# Side-chain preferences of a nanobody against a Lar-family protein

The surface covered by the nanobody (VHH) consists mainly of β-strands rich in aromatic and aliphatic side chains, bordered by polar loops and a helix near the N-terminus. It belongs to the target, a Lar-family restriction alleviation protein from Dorea, possibly represented by only one domain. Every structure and binding effect described here is computed rather than measured.

Target sequence: MKYSERLKPCPFCGKKAEFRTNTTGTNGENFKYRFNIRCRNCGMNSSHIYGVEITFRNGDFVIIEDESDKAVEEWNRRAEDGKTD

Starting nanobody: QVQLVQSGGGLVQAGGSLRLSCAASVRSSLIPMMGWYRQAPGKQRELVADILILGLENYADSGKGRFTISRDNAKNTVYLQMNRLKPEDTAVYYCHADTFEYKEEAAWGQGTQVTVSS

Predicted complex (target, then binder):
Amino acid sequence: MKYSERLKPCPFCGKKAEFRTNTTGTNGENFKYRFNIRCRNCGMNSSHIYGVEITFRNGDFVIIEDESDKAVEEWNRRAEDGKTD
Amino acid sequence: QVQLVQSGGGLVQAGGSLRLSCAASVRSSLIPMMGWYRQAPGKQRELVADILILGLENYADSGKGRFTISRDNAKNTVYLQMNRLKPEDTAVYYCHADTFEYKEEAAWGQGTQVTVSS
Repeated sequence: MKYSERLKPCPFCGKKAEFRTNTTGTNGENFKYRFNIRCRNCGMNSSHIYGVEITFRNGDFVIIEDESDKAVEEWNRRAEDGKTD
Repeated sequence: QVQLVQSGGGLVQAGGSLRLSCAASVRSSLIPMMGWYRQAPGKQRELVADILILGLENYADSGKGRFTISRDNAKNTVYLQMNRLKPEDTAVYYCHADTFEYKEEAAWGQGTQVTVSS
């Protein structure tokens, strides 16, 4: 189940939405990944920038923060609500 | 130092498909993100796709519904499936990984040429 397949169409133009990386990198201990969701066609962005942060500890990765599901849920709520002016 | 060994690539007719592979020398738990970049002659290196260890994938515009990235964490390998190839996809493709190594440097594969003839 791909994350991109969980995105409902853009609430403004009805075209496909996608994840878009804003920043990525490590500080030597933690990997930080910032992203948003946007429409490929009209450029409508999610209202927030979301984060994933992962570290390595005791021989395995450890999730410090994972906003991936929250990002999908908030995007899809806007699509279902069909926001009015 | 993490080594990234690429395979796949080559010459293909327009409309054809290729699958690129990249195997890492360390366990996937040390590699929070893997991905693919490409560089065509006279152009800057550009992101094609990346994928987190958690499975979140991100695609740049260049592959527009034709490319699929996947990651097999058990094999420490990332793949790029490229379908409906066009001459403008001709480039050197580089595997990339962010790792939890002490050196803080990203790892890059050796590059593989993809040439799409019309």

Numbering is sequential along each chain and follows no antibody scheme. Swaps always refer to the binder, and target residues are identified as such. Each design is compared with the reference, the best design up to that point, initially the starting nanobody.

## 1. I53R + N58R + F100Y

In CDR2, I53 rests against target F61 and N58 hydrogen-bonds to target T21. In CDR3, F100 lies among target E29, N30, F31, I54, T55 and F56. Introduced into the reference, the swaps produce a large predicted loss in binding. No reliable binding mode emerges, though all three add charge or polarity, which may be costly to bury.

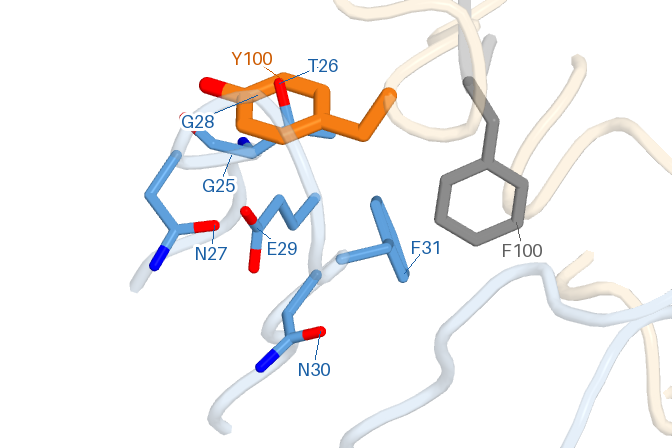
F100Y, overlaid on the reference pose near target E29, N30 and F31, with the old side chain gray, the new one orange and the target blue. Throughout, dashed lines are the polar contacts of just the one model drawn; only those that persist from model to model count as bonds in the text.

## 2. L30W + L52R + L56F

L30 in CDR1 touches target F56. In CDR2, L52 meets target F31, Y33 and V52, while L56 sits among target Y3, F19, Y33 and F35. As a result of the swaps, much predicted affinity is lost. The complex is too uncertain to interpret, but arginine seems poorly matched to the hydrophobic surroundings of position 52.

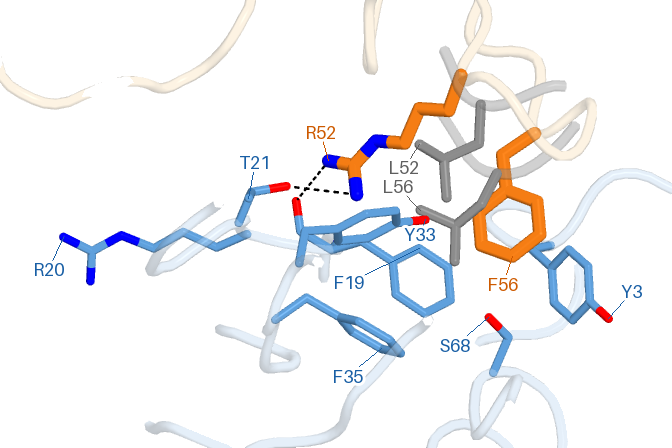
L56F and L52R, with target Y3, F19, Y33 and F35.

## 3. L30F + G55L + Y59R

L30 contacts target F56, while in CDR2 G55 grazes target Y3 and Y59 skims target K2, E18 and R40. With these swaps, the model indicates, affinity will probably fall sharply. The binder's placement becomes uncertain. Glycine permits backbone angles that leucine disfavors, so loop strain is one possible cause.

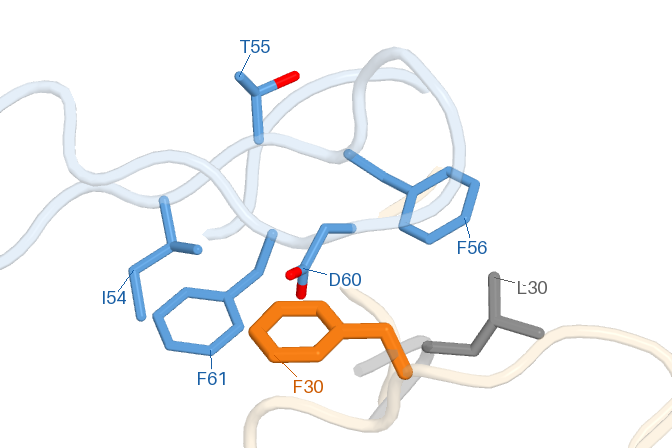
L30F, overlaid on the reference pose near target F56 and F61.

## 4. L52A + L56P + N58G

L52 and L56 cover the target's aromatic residues around Y33, and N58 bonds to target T21. Together the swaps produce a large loss in predicted binding. No dependable pose is found, plausibly because they remove hydrophobic surface and a hydrogen-bonding group while proline constrains CDR2.

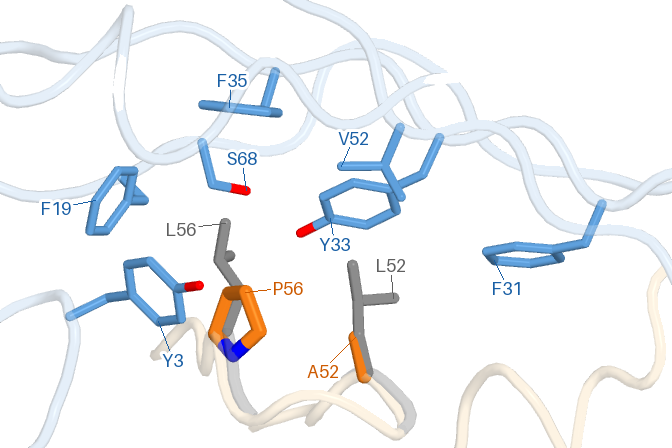
L56P and L52A, overlaid on the reference pose near target F19, F31 and Y33.

## 5. L56F + T99F

L56 occupies the cluster of target Y3, F19, Y33 and F35, whereas T99 in CDR3 only brushes target T26. Modelled affinity drops steeply as a result of the pair, and the pose is unresolved. A ring may not fit where leucine does, although L56F is never tested alone.

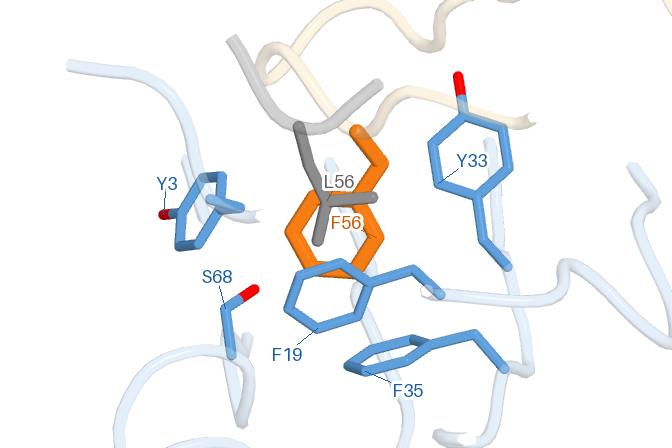
L56F, with target Y3, F19, Y33 and F35.

## 6. S29W + P32L + D50M

In CDR1, S29 meets target D60 and P32 meets target F31. D50 in CDR2 lightly touches target T21 and Y33. Given these swaps, affinity is expected to decrease greatly. With no trustworthy complex to inspect, crowding by the larger side chains remains a conjecture.

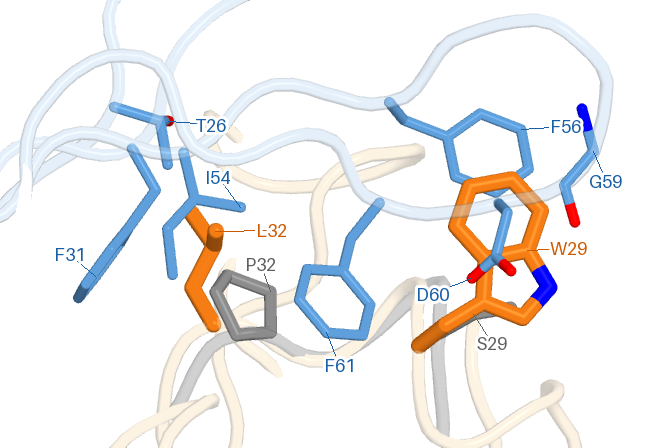
S29W and P32L, overlaid on the reference pose near target F31 and D60.

## 7. L56Y + E57Q + D98N

L56 lies in the aromatic cluster, neighboring E57 contacts target K2 and hydrogen-bonds to target S4, and D98 in CDR3 touches target F31. Placed in the reference, the swaps produce a large computed loss in binding. The pose is again uncertain. Either another ring at 56 or the removal of negative charge could be responsible.

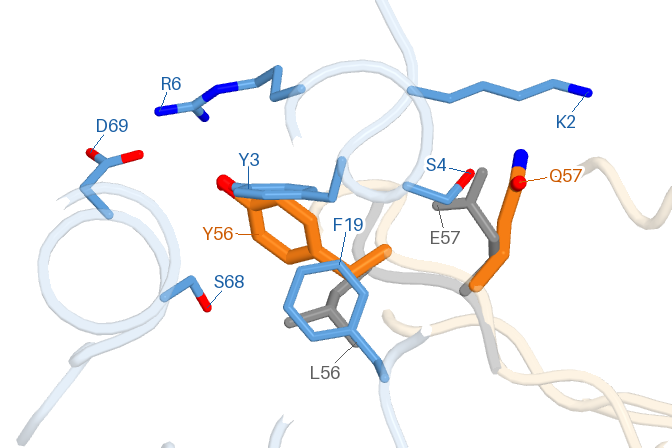
L56Y and E57Q, overlaid on the reference pose near target K2, Y3, S4 and F19.

## 8. L30N + E57S

L30 leans on target F56, and E57 reaches target K2 and S4. Predicted affinity is lost through these swaps, clearly but less severely than in earlier designs. No pose can be trusted, though serine may be too short to replace glutamate's interactions.

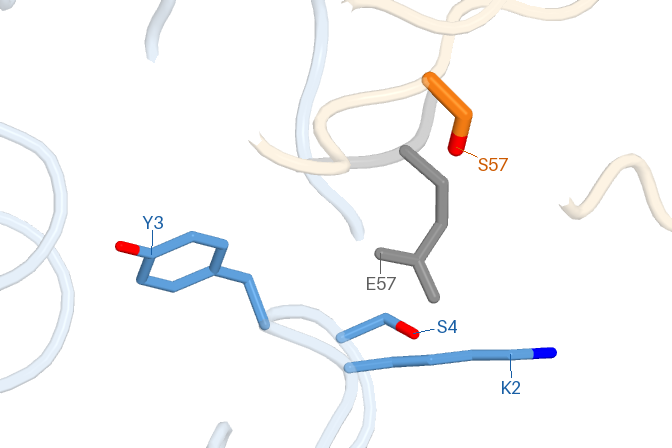
E57S, with target K2, Y3 and S4.

## 9. S29A + F100T

S29 touches target D60, while F100 spans the target's E29–F31 and I54–F56 segments. With both swapped, modelled affinity will probably decrease substantially. The binder finds no convincing position, perhaps because threonine cannot cover the area of a phenyl ring.

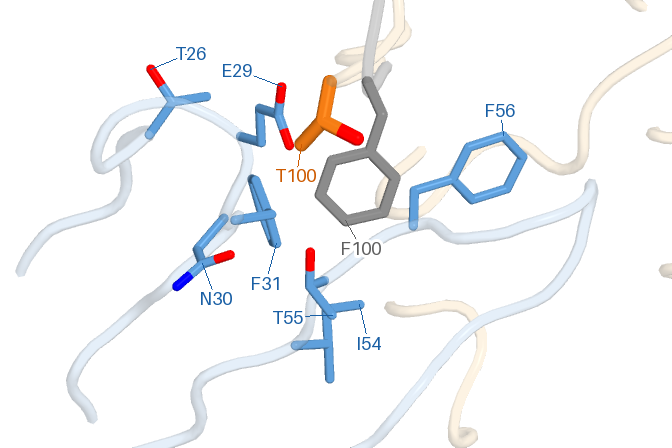
F100T, with target N30, F31, I54 and F56.

## 10. L30G + K103L

L30 rests on target F56, and K103 in CDR3 has no persistent target contact. Introduced into the reference, the pair produces a clear predicted gain in binding.

G30 only skims target F56 and F61, and L103 makes no lasting contact. F100 now reaches target F61 and gains a backbone hydrogen bond with target T26. Meanwhile binder R27 loses its bond to the backbone of target G59, S29 leaves target D60, and L54 leaves target I54. Trimming CDR1 may let CDR3 settle more closely, but the swaps cannot be credited separately. Both are carried forward in the new reference.

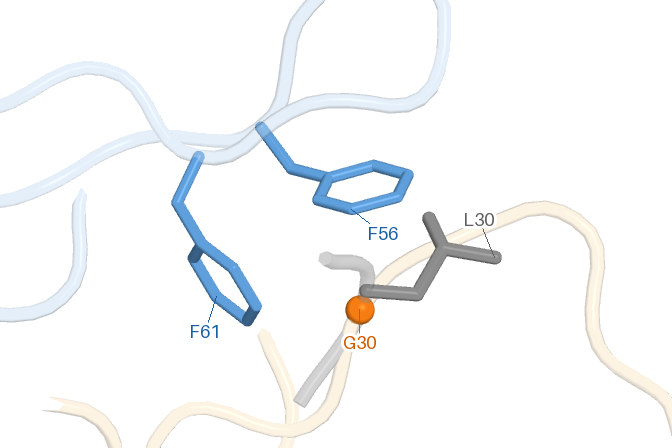
L30G, with target F56 and F61.

## 11. P32V + M33L + L54I

In the reference, P32 touches target F31 and I54, its CDR1 neighbor M33 touches target T24, F31 and Y33, and L54 in CDR2 touches target V52 and I63. As a result of the swaps, considerable predicted affinity is gained.

V32 extends its contacts to target F61, while L33 retains only target F31 and binder I54 only target V52. E57 hydrogen-bonds to both the backbone and side chain of target S4, and F100 loses its backbone bond with target T26. Since several contacts disappear, the benefit may lie in the fit of these compact, branched side chains against the strands. All three are carried forward in the new reference.

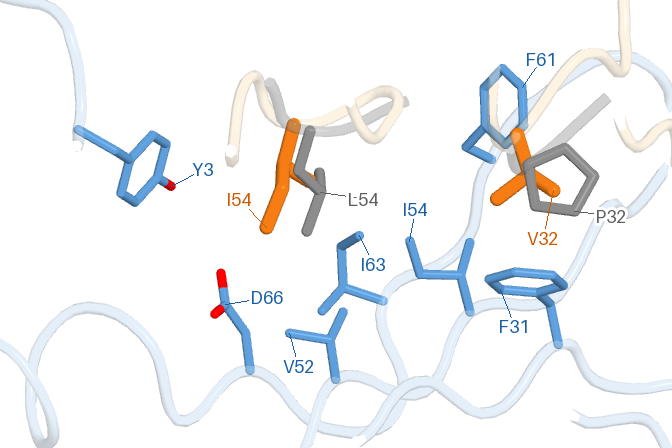
L54I and P32V, with target F31, V52, I54 and F61.

## 12. V32A + Y102S

V32 bridges target F31, I54 and F61, while Y102 in CDR3 makes no regular contact. Should both be swapped, affinity is expected to decrease. A32 reaches only target F31, and S102 stays off the target. Alanine probably underfills this hydrophobic site, although an indirect effect of Y102S remains possible.

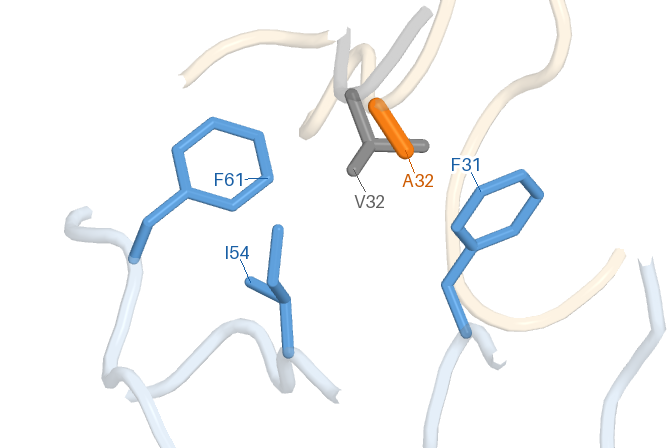
V32A, with target F31, I54 and F61.

## 13. E105N + A106P

Neither CDR3 residue engages the target consistently. Added to the reference, the swaps produce essentially no net change in predicted binding. The new residues also lie outside the interface, which probably explains the tolerance. The reference is retained.

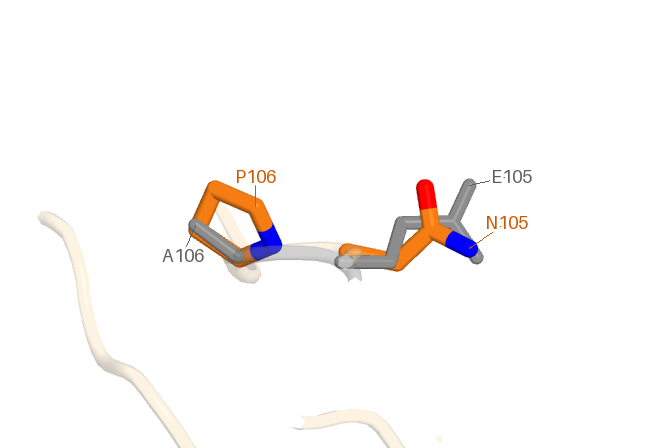
E105N and A106P, with no target residue close enough to be drawn.

## 14. N58I + F100Q + L103I

N58 hydrogen-bonds to the backbone and side chain of target T21. F100 contacts target N30, F31, I54, T55, F56 and F61, and in the current reference L103 lies against target T26, E29 and F31. Computed affinity is lost as a result of the swaps.

I58 touches target F19, R20, T21 and Y33, but its side chain cannot hydrogen-bond. Q100 bonds to the backbone of target E29 and F56 yet keeps close packing only with the latter, and I103 retains only target T26. Elsewhere, S29 bonds to the backbone of target G59, and D50 and L33 engage target Y33 as L56 leaves it. The new interactions apparently do not repay the lost T21 bonds and coverage of target F31.

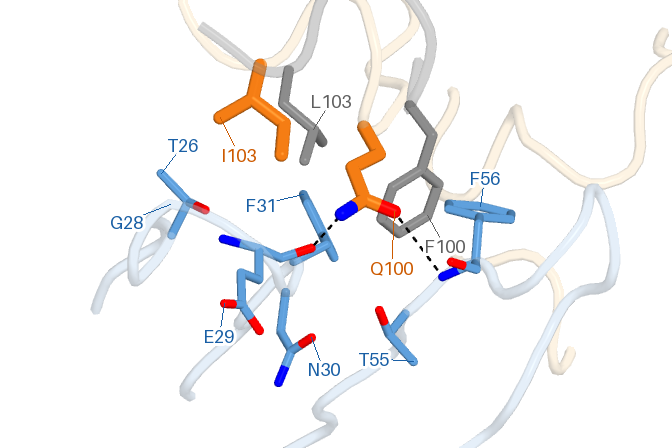
F100Q and L103I, with target T26, E29, F31 and F56.

## 15. I54V + Y59L

Binder I54 rests on target V52, and Y59 grazes target E18, F19 and R20. With these swaps, predicted affinity will probably decrease. V54 only brushes target Y3, I54, I63 and D66, and L59 brushes target F19. Valine, one carbon shorter, seems unable to reach target V52, though the lost tyrosine may also matter.

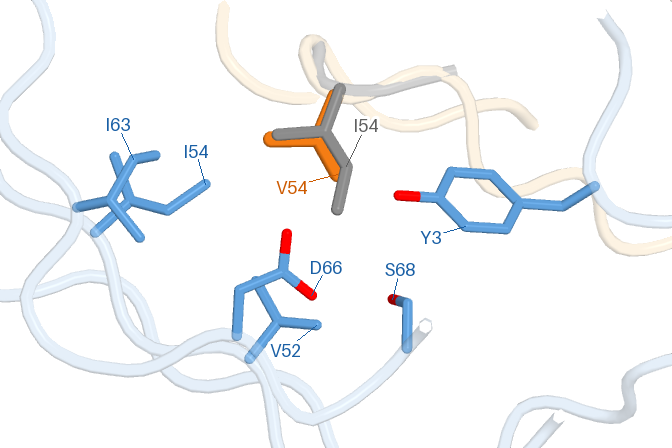
I54V, with target V52, I54, I63 and D66.

## 16. E57D + F100R

E57 hydrogen-bonds to target S4, and F100 covers the patch around target F31, F56 and F61. Introduced into the reference, the pair produces a large modelled loss in binding. D57 preserves the S4 bonds and adds contact with target K2, and D50 gains a bond to target Y33, but R100 keeps only target F31. Lost packing at position 100 is therefore the likelier cause.

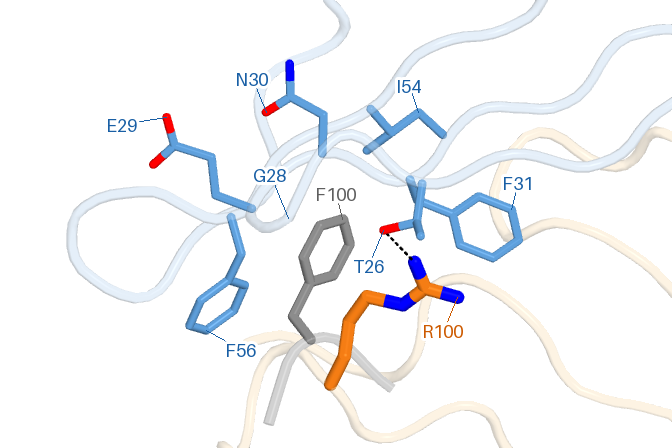
F100R, with target E29, F31, I54 and F56.

## 17. G55T + D98T + F100L

G55 lightly touches target Y3, D98 meets target F31, and F100 fills the adjoining hydrophobic patch. Much predicted affinity is lost through these swaps, and no credible pose remains. Hydrophobicity alone may be insufficient at 100, but threonine at 55 could equally distort CDR2.

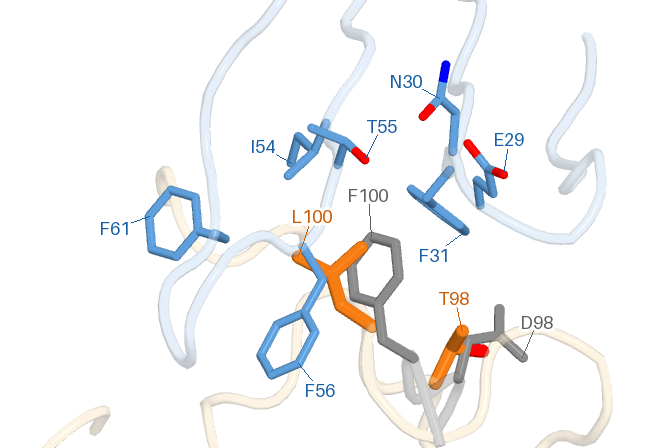
F100L and D98T, with target F31, I54, F56 and F61.

## 18. E57L + L103A

E57 bonds to target S4, and L103 covers target T26, E29 and F31. If both are swapped, affinity is predicted to fall steeply. The complex cannot be modelled reliably, but leucine lacks the carboxylate that accepts hydrogen bonds, and alanine offers little packing surface.

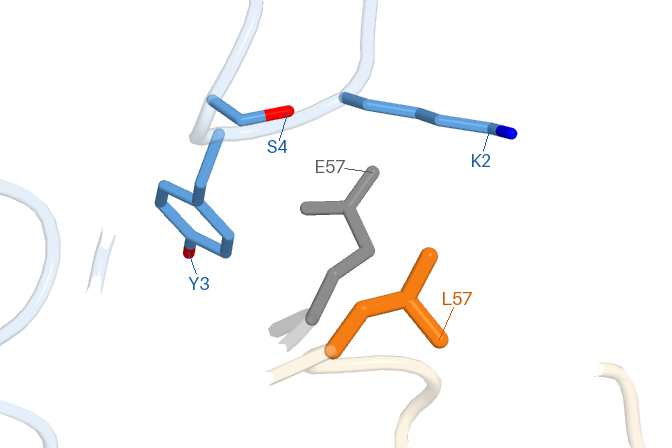
E57L, with target K2, Y3 and S4.

## 19. D50E + I54V + G55Y

D50 skims target T21 and Y33, binder I54 contacts target V52, and G55 grazes target Y3. In the reference, the swaps produce a large predicted loss in binding, leaving the pose undetermined. The drop exceeds that of design 15, which shares I54V, suggesting an additional cost from D50E or from replacing glycine.

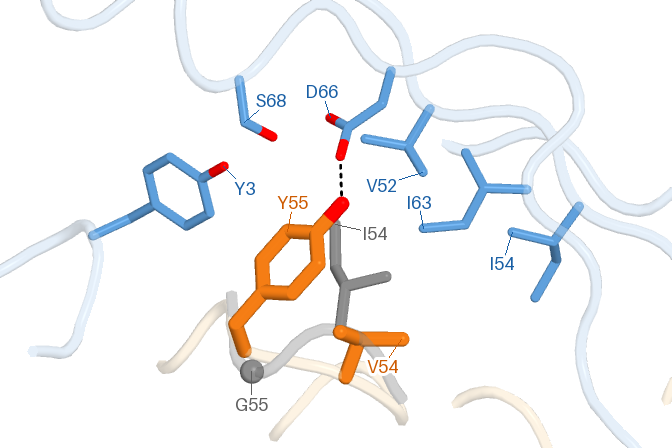
I54V and G55Y, with target Y3, V52, I63 and D66.

## What the target asks of a binder

The best design overall is design 11, carrying L30G + P32V + M33L + L54I + K103L. Its interface is modelled with confidence, and its predicted binding is far better than that of the starting nanobody.

Final sequence: QVQLVQSGGGLVQAGGSLRLSCAASVRSSGIVLMGWYRQAPGKQRELVADILIIGLENYADSGKGRFTISRDNAKNTVYLQMNRLKPEDTAVYYCHADTFEYLEEAAWGQGTQVTVSS

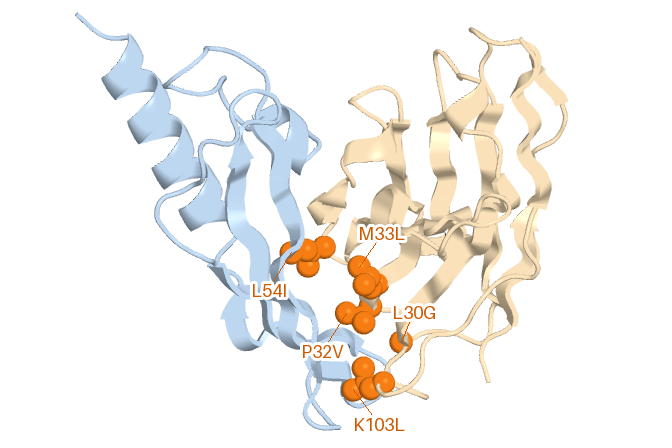
The final complex, with the target pale blue, the binder pale orange and side chains that differ from the start as orange spheres.

Because every design combines swaps, preferences at single positions are inferences. The predictions favor closely fitted hydrophobic side chains over the target's strands. Binder F100, V32, L33 and L103 surround target F31, with the first two also reaching target I54 and F61. In CDR2, L52 and L56 suit the aromatic surface around target Y33, while isoleucines at 53 and 54 meet target F61 and V52, respectively.

At the margins, the predictions favor hydrogen-bonding side chains: a carboxylate at 57 for target S4 and asparagine at 58 for target T21. Framework D61 forms a salt bridge with target R20 but also lies near the like-charged target E18, and is never varied.

The models also favor glycine at 30 and 55, while 105 and 106 appear tolerant. They argue against replacing F100, putting a ring at 56, shortening the side chains at 32, 54 or 103, and introducing arginine into the hydrophobic center of the interface.